Researcher: A loop valine stands out in this site on the target, an SDR family NAD(P)-dependent oxidoreductase from Actinomycetes.

The target sequence is MTDAGWPPSGTVLITGGTGALGSEVARWLAGRGVPHLVLTSRTGVAPDGLVEELATLGARVTVAACDVADRDALARVLADVPVDVPLTGIVHAAGLDAPQLLDDVTPQEFSSVLRAKVDGTVHLDELTEGLPLQLFVVF

The starting nanobody is EVQLVESGGGQVETGGSLRLSCQASGSTSSITQLAWFRQRPGKEREFVATISVRGGTTTYGSSVKGRFTISRDNAKSTVYLQMNSLKPEDTAVYYCYAKLVVKQSWGQGTQVTVSS

This is the structural model for those sequences.
Amino acid sequence: MTDAGWPPSGTVLITGGTGALGSEVARWLAGRGVPHLVLTSRTGVAPDGLVEELATLGARVTVAACDVADRDALARVLADVPVDVPLTGIVHAAGLDAPQLLDDVTPQEFSSVLRAKVDGTVHLDELTEGLPLQLFVVF
Amino acid sequence: EVQLVESGGGQVETGGSLRLSCQASGSTSSITQLAWFRQRPGKEREFVATISVRGGTTTYGSSVKGRFTISRDNAKSTVYLQMNSLKPEDTAVYYCYAKLVVKQSWGQGTQVTVSS
Repeated sequence: MTDAGWPPSGTVLITGGTGALGSEVARWLAGRGVPHLVLTSRTGVAPDGLVEELATLGARVTVAACDVADRDALARVLADVPVDVPLTGIVHAAGLDAPQLLDDVTPQEFSSVLRAKVDGTVHLDELTEGLPLQLFVVF
Repeated sequence: EVQLVESGGGQVETGGSLRLSCQASGSTSSITQLAWFRQRPGKEREFVATISVRGGTTTYGSSVKGRFTISRDNAKSTVYLQMNSLKPEDTAVYYCYAKLVVKQSWGQGTQVTVSS
């Protein structure tokens, strides 16, 4: 979060934004005056009270179901960003919110976390190429 | 690929009205939102109004809300901006804008001048 034009003046997309890390980033950005946050998760369900809390901090909030490894789903989330609050930031936090499962994780589960992180980053980079983003952070 | 051509700009007195038009051509079925932006002298380009292609939902910039109306002609791939109660601070180049899924397109702009 070190880009010129702080705070970001439009929409910040937070992948995994309803998880533990993503929701803390969302609270911080809303408190800094970001006007619109798009929070994704695989289910599209936010913790009770999160959306209301962010609205109290002054941010408009959209929660969307999106598997970030699915390029077409990401493209649709980006296409739905309103023109009046254009995309100016990305925080990619999907894929790292379950540390207690690491002791018992199967190879398939581990591969799923890596796909969300690696493929999601590649998709976001490709889909936002040429946009004047003020923020792009990958956790 | 989408091309946008604006028309309808010109000079008008304070309190007057103008209607801008923007004709879209090319791959227009991929457009998800249409909008107007403007660039006032010495300022950066700013949002004026938008209309979603699906559902027809409109949103306006605070400085024009209540005075400007965006609309679309479904049959003609045309978006309009009705500008009423014009003020000198509305003097700007007005640009048509189309948002596609991952791409965008701008028109060349049309000048609107509002005299005292």

How does it hold that valine?

Modeller: Numbering each chain sequentially, binder Gln33, Phe37, Phe47, Tyr97 and Lys99 surround target Val83. Gln33 and Lys99 also hydrogen-bond to nearby target backbone. All structures and binding effects here are inferred by computation, not observed.

Researcher: Can asparagine in place of binder Thr32 out-bind the start?

Modeller: It is predicted to, so it stays. Threonine only grazes target Ala79, whereas the longer asparagine rests against it and hydrogen-bonds to its backbone. Binder Arg54 also gains a salt bridge with target Asp80.

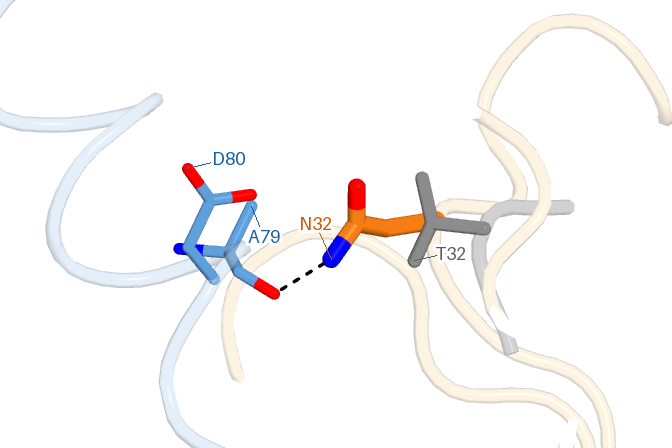
Asparagine replacing Thr32 near Ala79 and Asp80, with old side chains gray, new ones orange and target residues blue. In every panel, a dashed line is a polar contact in that particular model; the description keeps to bonds found in a majority of the models.

Researcher: Would isoleucine in place of Thr59, with glycines in place of Tyr97 and Val102, help?

Modeller: Probably not; it looks far worse, with no reliable pose. The glycines remove side chains that cover target Val83 and the Leu78, Thr128 and Leu131 patch, a plausible cost.

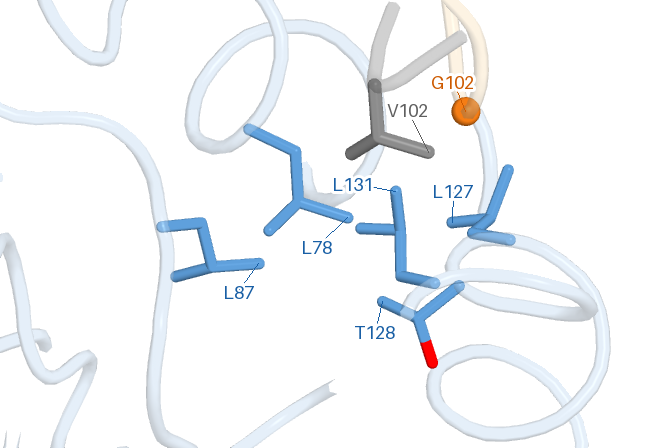
Glycine replacing Val102, overlaid on the earlier pose near target Leu78, Thr128 and Leu131.

Researcher: Do phenylalanine in place of Asn32 and leucines in place of Tyr97 and Lys99 improve binding?

Modeller: No, predicted binding is far worse, and placement is uncertain. These hydrophobic side chains cannot reproduce the hydrogen bonds from Asn32 and Lys99 to target backbone, which may matter.

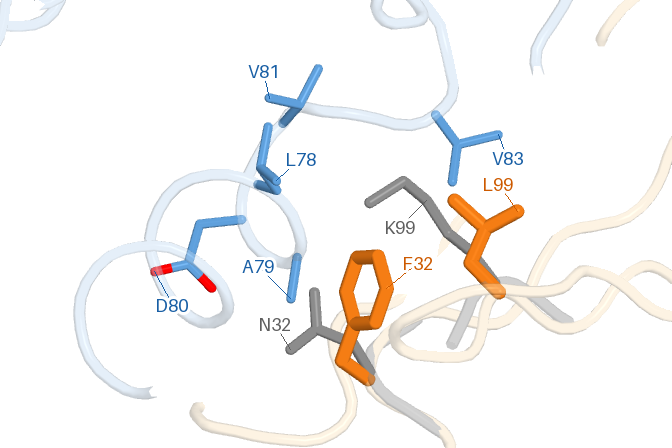
Leucine replacing Lys99 and phenylalanine replacing Asn32, overlaid on the earlier pose near target Leu78, Ala79 and Val83.

Researcher: What's the verdict on serine in place of Ala35, valine in place of Thr50, glutamine in place of Arg54 and lysine in place of Thr59?

Modeller: Unfavourable, with much weaker predicted binding and no dependable pose. Glutamine gives up the salt bridge to target Asp80, but the other positions border target Val83 and Asp84 and could share the blame.

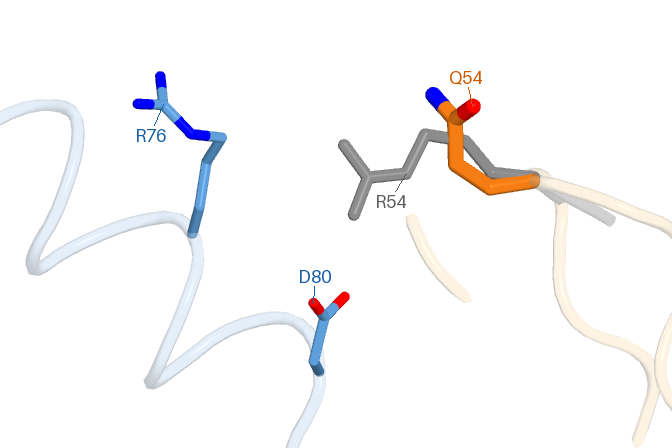
Glutamine replacing Arg54, overlaid on the earlier pose near target Arg76 and Asp80.

Researcher: Can isoleucine in place of Thr28 beat the best design so far?

Modeller: No, the prediction is a tie, so it is set aside. Neither side chain keeps contact with the target.

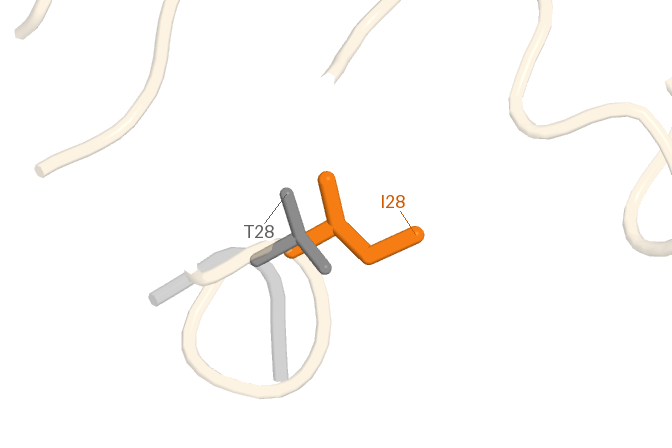
Isoleucine replacing Thr28, with no target residue close enough to draw.

Researcher: Would valine in place of Asn32, threonine in place of Gln33 and isoleucine in place of Val102 help?

Modeller: Probably not; it looks much worse and has no convincing pose. Valine cannot hydrogen-bond through its side chain, and threonine may be too short to reach the target backbone as Gln33 does.

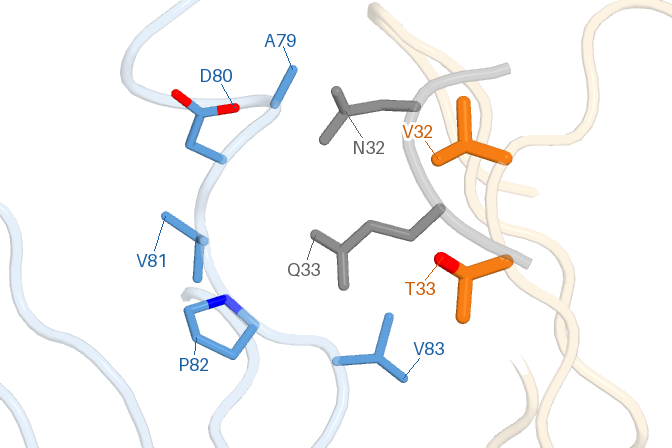
Threonine replacing Gln33 and valine replacing Asn32, near target Ala79, Val81 and Val83.

Researcher: Does phenylalanine in place of Ala35 strengthen binding?

Modeller: No, modelled binding drops sharply, leaving no trustworthy pose. Alanine just brushes target Val83, so a ring probably fills space that the valine needs.

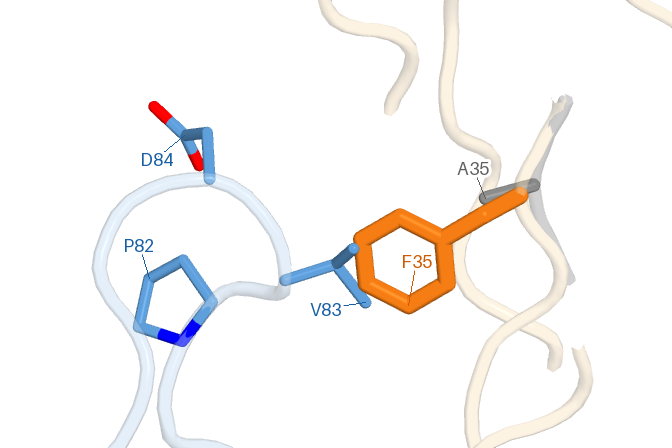
Phenylalanine replacing Ala35, overlaid on the earlier pose near target Pro82, Val83 and Asp84.

Researcher: What's the verdict on isoleucine in place of Thr28, tryptophan in place of Gln33 and methionine in place of Tyr97?

Modeller: Favourable: predicted binding improves, and all are kept. Tryptophan loses glutamine's hydrogen bond to target Val83 but retains those to Ala79 and Val81, and its broad ring lies along Asp80 through Val83. Methionine takes over tyrosine's contact with Val83, and binder Lys99 gains a bond to target Val81's backbone. Ile28 remains out of contact; the contributions of Trp33 and Met97 cannot be separated.

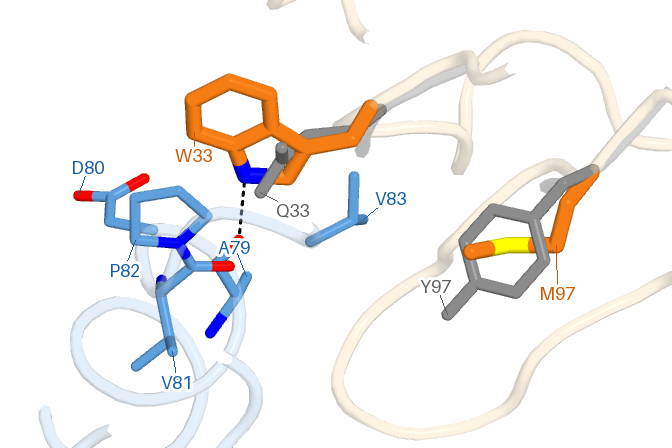
Tryptophan replacing Gln33 and methionine replacing Tyr97, beside target Ala79 through Val83.

Researcher: Can a mutant with valine in place of Ile28, glutamine in place of Trp33, leucine in place of Lys99 and tyrosine in place of Val102 do better?

Modeller: No, it is predicted to fall far short, without a clear pose. It sacrifices both the tryptophan's broad contact and the lysine's backbone bonds, either of which could hurt.

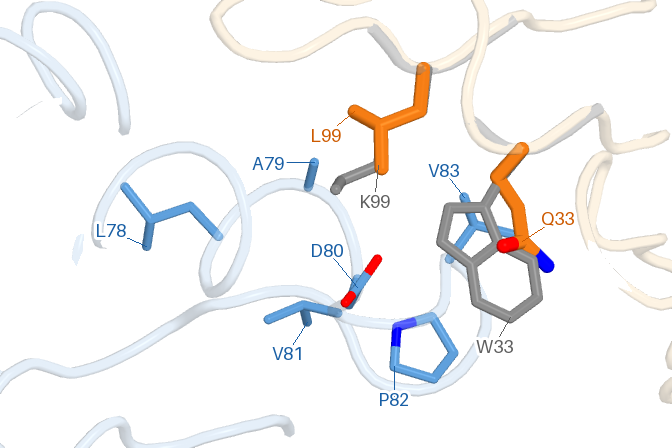
Glutamine replacing Trp33 and leucine replacing Lys99, overlaid on the earlier pose beside target Leu78 through Val83.

Researcher: Would glutamine in place of Trp33, aspartate in place of Gly55, tyrosine in place of Val102 and arginine in place of Lys103 help?

Modeller: Probably not; it looks far worse. Glutamine hydrogen-bonds to the target loop but covers only Val83, and tyrosine trades target Leu78 and Leu131 for Leu127. Positions 55 and 103 stay clear of the target, so lost packing is the likelier cause.

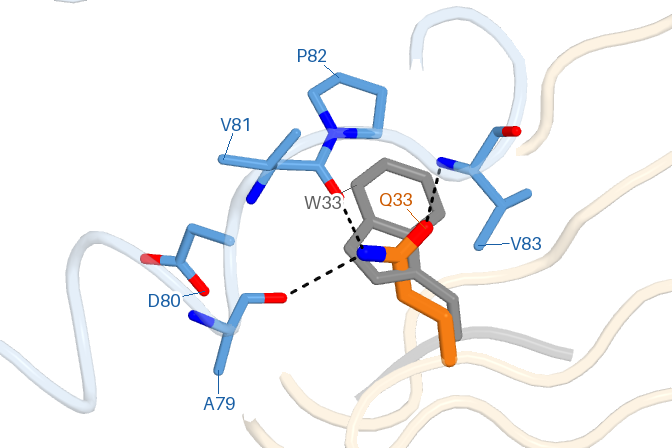
Glutamine replacing Trp33, beside target Ala79 through Val83.

Researcher: Do glycine in place of Arg54, serine in place of Thr59 and histidine in place of Lys99 improve binding?

Modeller: No, computed binding is much weaker, and the pose is unreliable. Glycine drops the salt bridge to target Asp80, though also a like-charge encounter with Arg76. Histidine, shorter and usually neutral, probably cannot replace lysine against the target backbone.

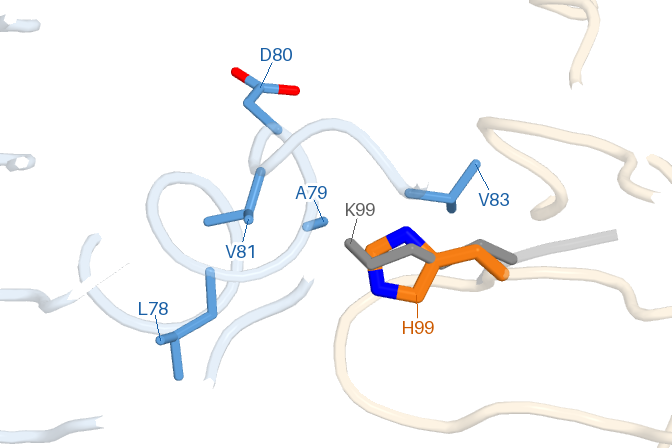
Histidine replacing Lys99, near target Leu78, Ala79, Val81 and Val83.

Researcher: What's the verdict on glutamate in place of Gln104?

Modeller: Neutral. Predicted binding is about the same, and the mutation is not adopted. Neither side chain engages the target. Binder Arg54 loses its salt bridge to target Asp80, suggesting that pairing is dispensable.

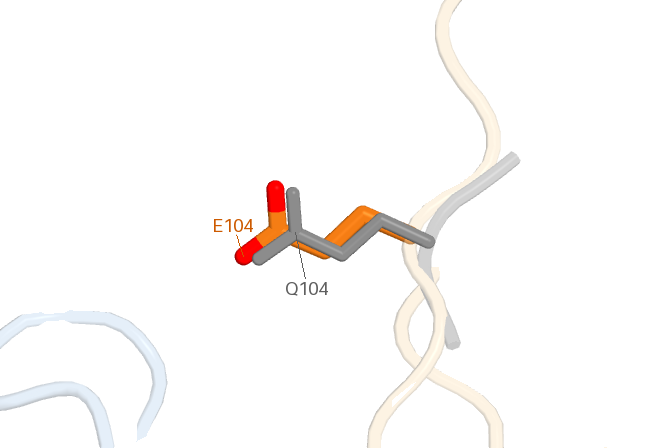
Glutamate replacing Gln104, with no target residue close enough to draw.

Researcher: Can aspartate in place of Ser30, phenylalanine in place of Leu34, tyrosine in place of Thr59 and glutamate in place of Gln104 out-bind the best design so far?

Modeller: Yes, in the prediction they can, and all carry forward. Threonine merely skims target Asp84, while tyrosine's ring reaches Arg60, Pro82 and Asp84. Binder Ala35 also settles against target Val83. Only Tyr59 among the new residues contacts the target, making it the likeliest contributor, though indirect effects remain possible.

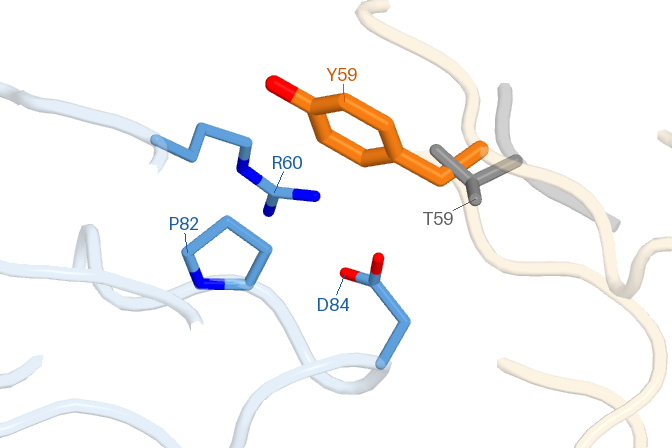
Tyrosine replacing Thr59, near target Arg60, Pro82 and Asp84.

Researcher: Would glutamine in place of Trp33, threonine in place of Tyr59 and tyrosine in place of Val102 help?

Modeller: Probably not; it looks much worse. Glutamine covers less of the target loop, and threonine retains only target Asp84. Tyr102 hydrogen-bonds to target Asp72 and meets Ala75 and Leu127, but abandons Leu78 and Leu131. Binder Lys99 also loses its bond to target Ala79. The new contacts apparently cannot compensate.

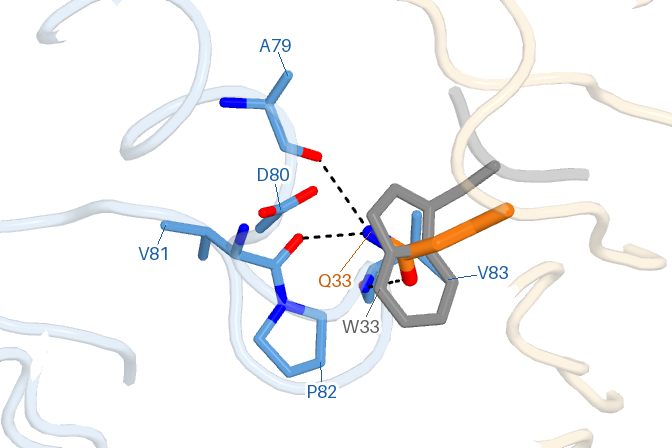
Glutamine replacing Trp33, beside target Ala79 through Val83.

Researcher: Does threonine in place of Leu100 improve binding?

Modeller: No, predicted binding falls steeply. Leucine hardly reaches target Ala79 and threonine makes no lasting contact, yet neighbouring Lys99 loses its hydrogen bonds to target Leu78, Ala79 and Val81. Leu100 probably shapes CDR3 so that the lysine lines up.

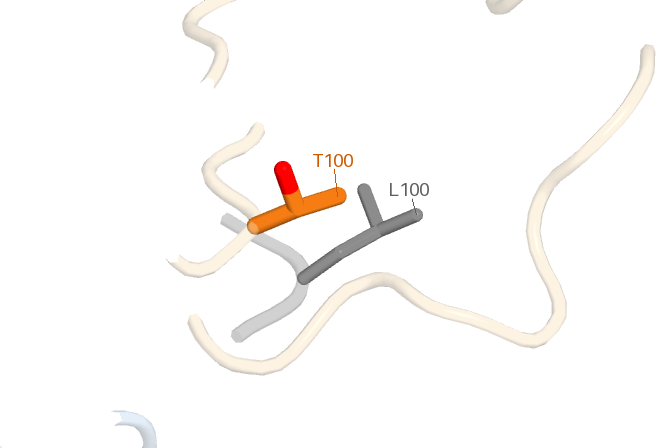
Threonine replacing Leu100, with no target residue close enough to draw.

Researcher: What's the verdict on isoleucine in place of Lys99?

Modeller: Unfavourable, with far weaker predicted binding and no credible pose. This mutant isolates the lysine. Its amine likely meets the carbonyl oxygens left exposed where the target helix ends, which a hydrocarbon side chain cannot satisfy.

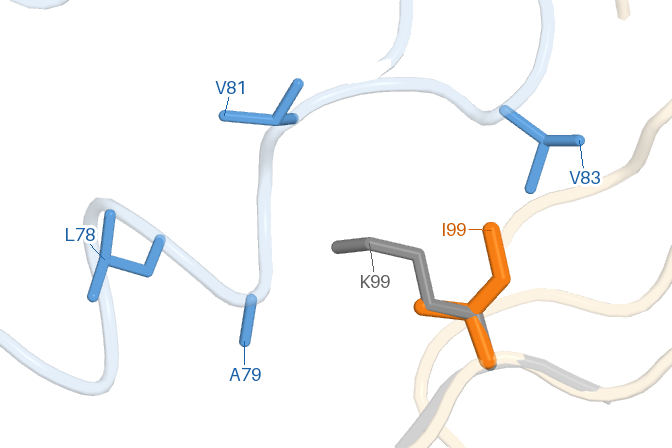
Isoleucine replacing Lys99, overlaid on the earlier pose near target Leu78, Ala79, Val81 and Val83.

Researcher: Can leucine in place of Ala35 beat the best design so far?

Modeller: No, it is predicted to fall far short and cannot be placed with confidence. Alanine already sits against target Val83, so leucine, like phenylalanine, probably crowds it.

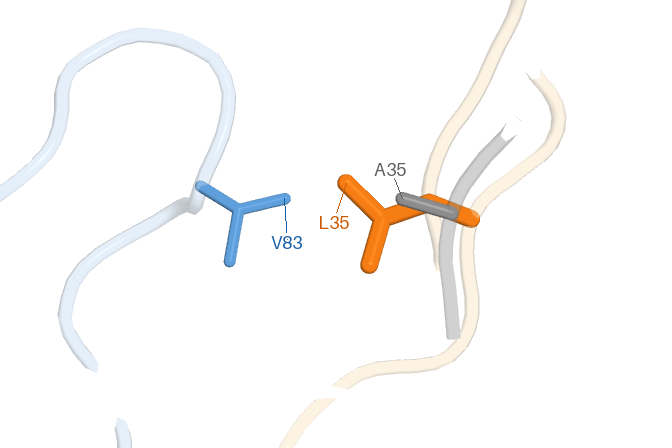
Leucine replacing Ala35, near target Val83.

Researcher: Which design is best overall?

Modeller: The one carrying Ile28, Asp30, Asn32, Trp33, Phe34, Tyr59, Met97 and Glu104. It is predicted to bind far better than the start, with moderate confidence in the interface. Here Asn32 hydrogen-bonds to target Arg76, and Arg54 has no salt bridge.

Its sequence is EVQLVESGGGQVETGGSLRLSCQASGSISDINWFAWFRQRPGKEREFVATISVRGGTTYYGSSVKGRFTISRDNAKSTVYLQMNSLKPEDTAVYYCMAKLVVKESWGQGTQVTVSS

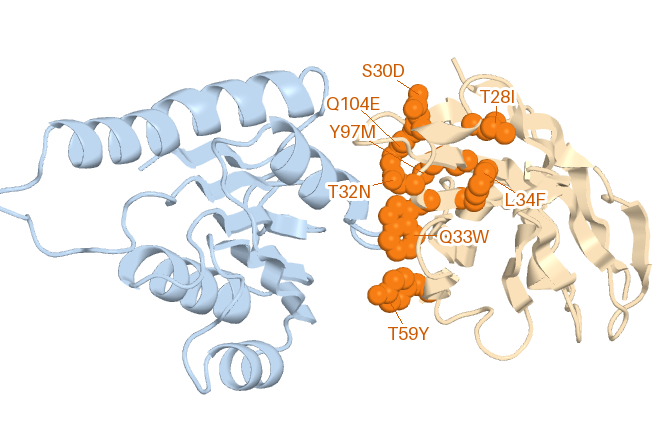
The final complex, with the target pale blue, the binder pale orange and side chains that differ from the start as orange spheres.

Researcher: What does this target want from a binder?

Modeller: The predictions favour a snug pocket for target Val83, lined by binder Phe37, Phe47, Thr50 and Met97, with a small alanine at 35. They favour hydrogen-bond donors facing the backbone from target Leu78 to Val81: Lys99, supported by Leu100, and Trp33, with polar Asn32 alongside. The best design also spreads aromatic Trp33 and Tyr59 around target Pro82 and sets compact Val102 against target Leu78 and Leu131, although those choices are only tested in combination. The predictions argue against bulk at 35, a hydrophobic residue at 99 and threonine at 100.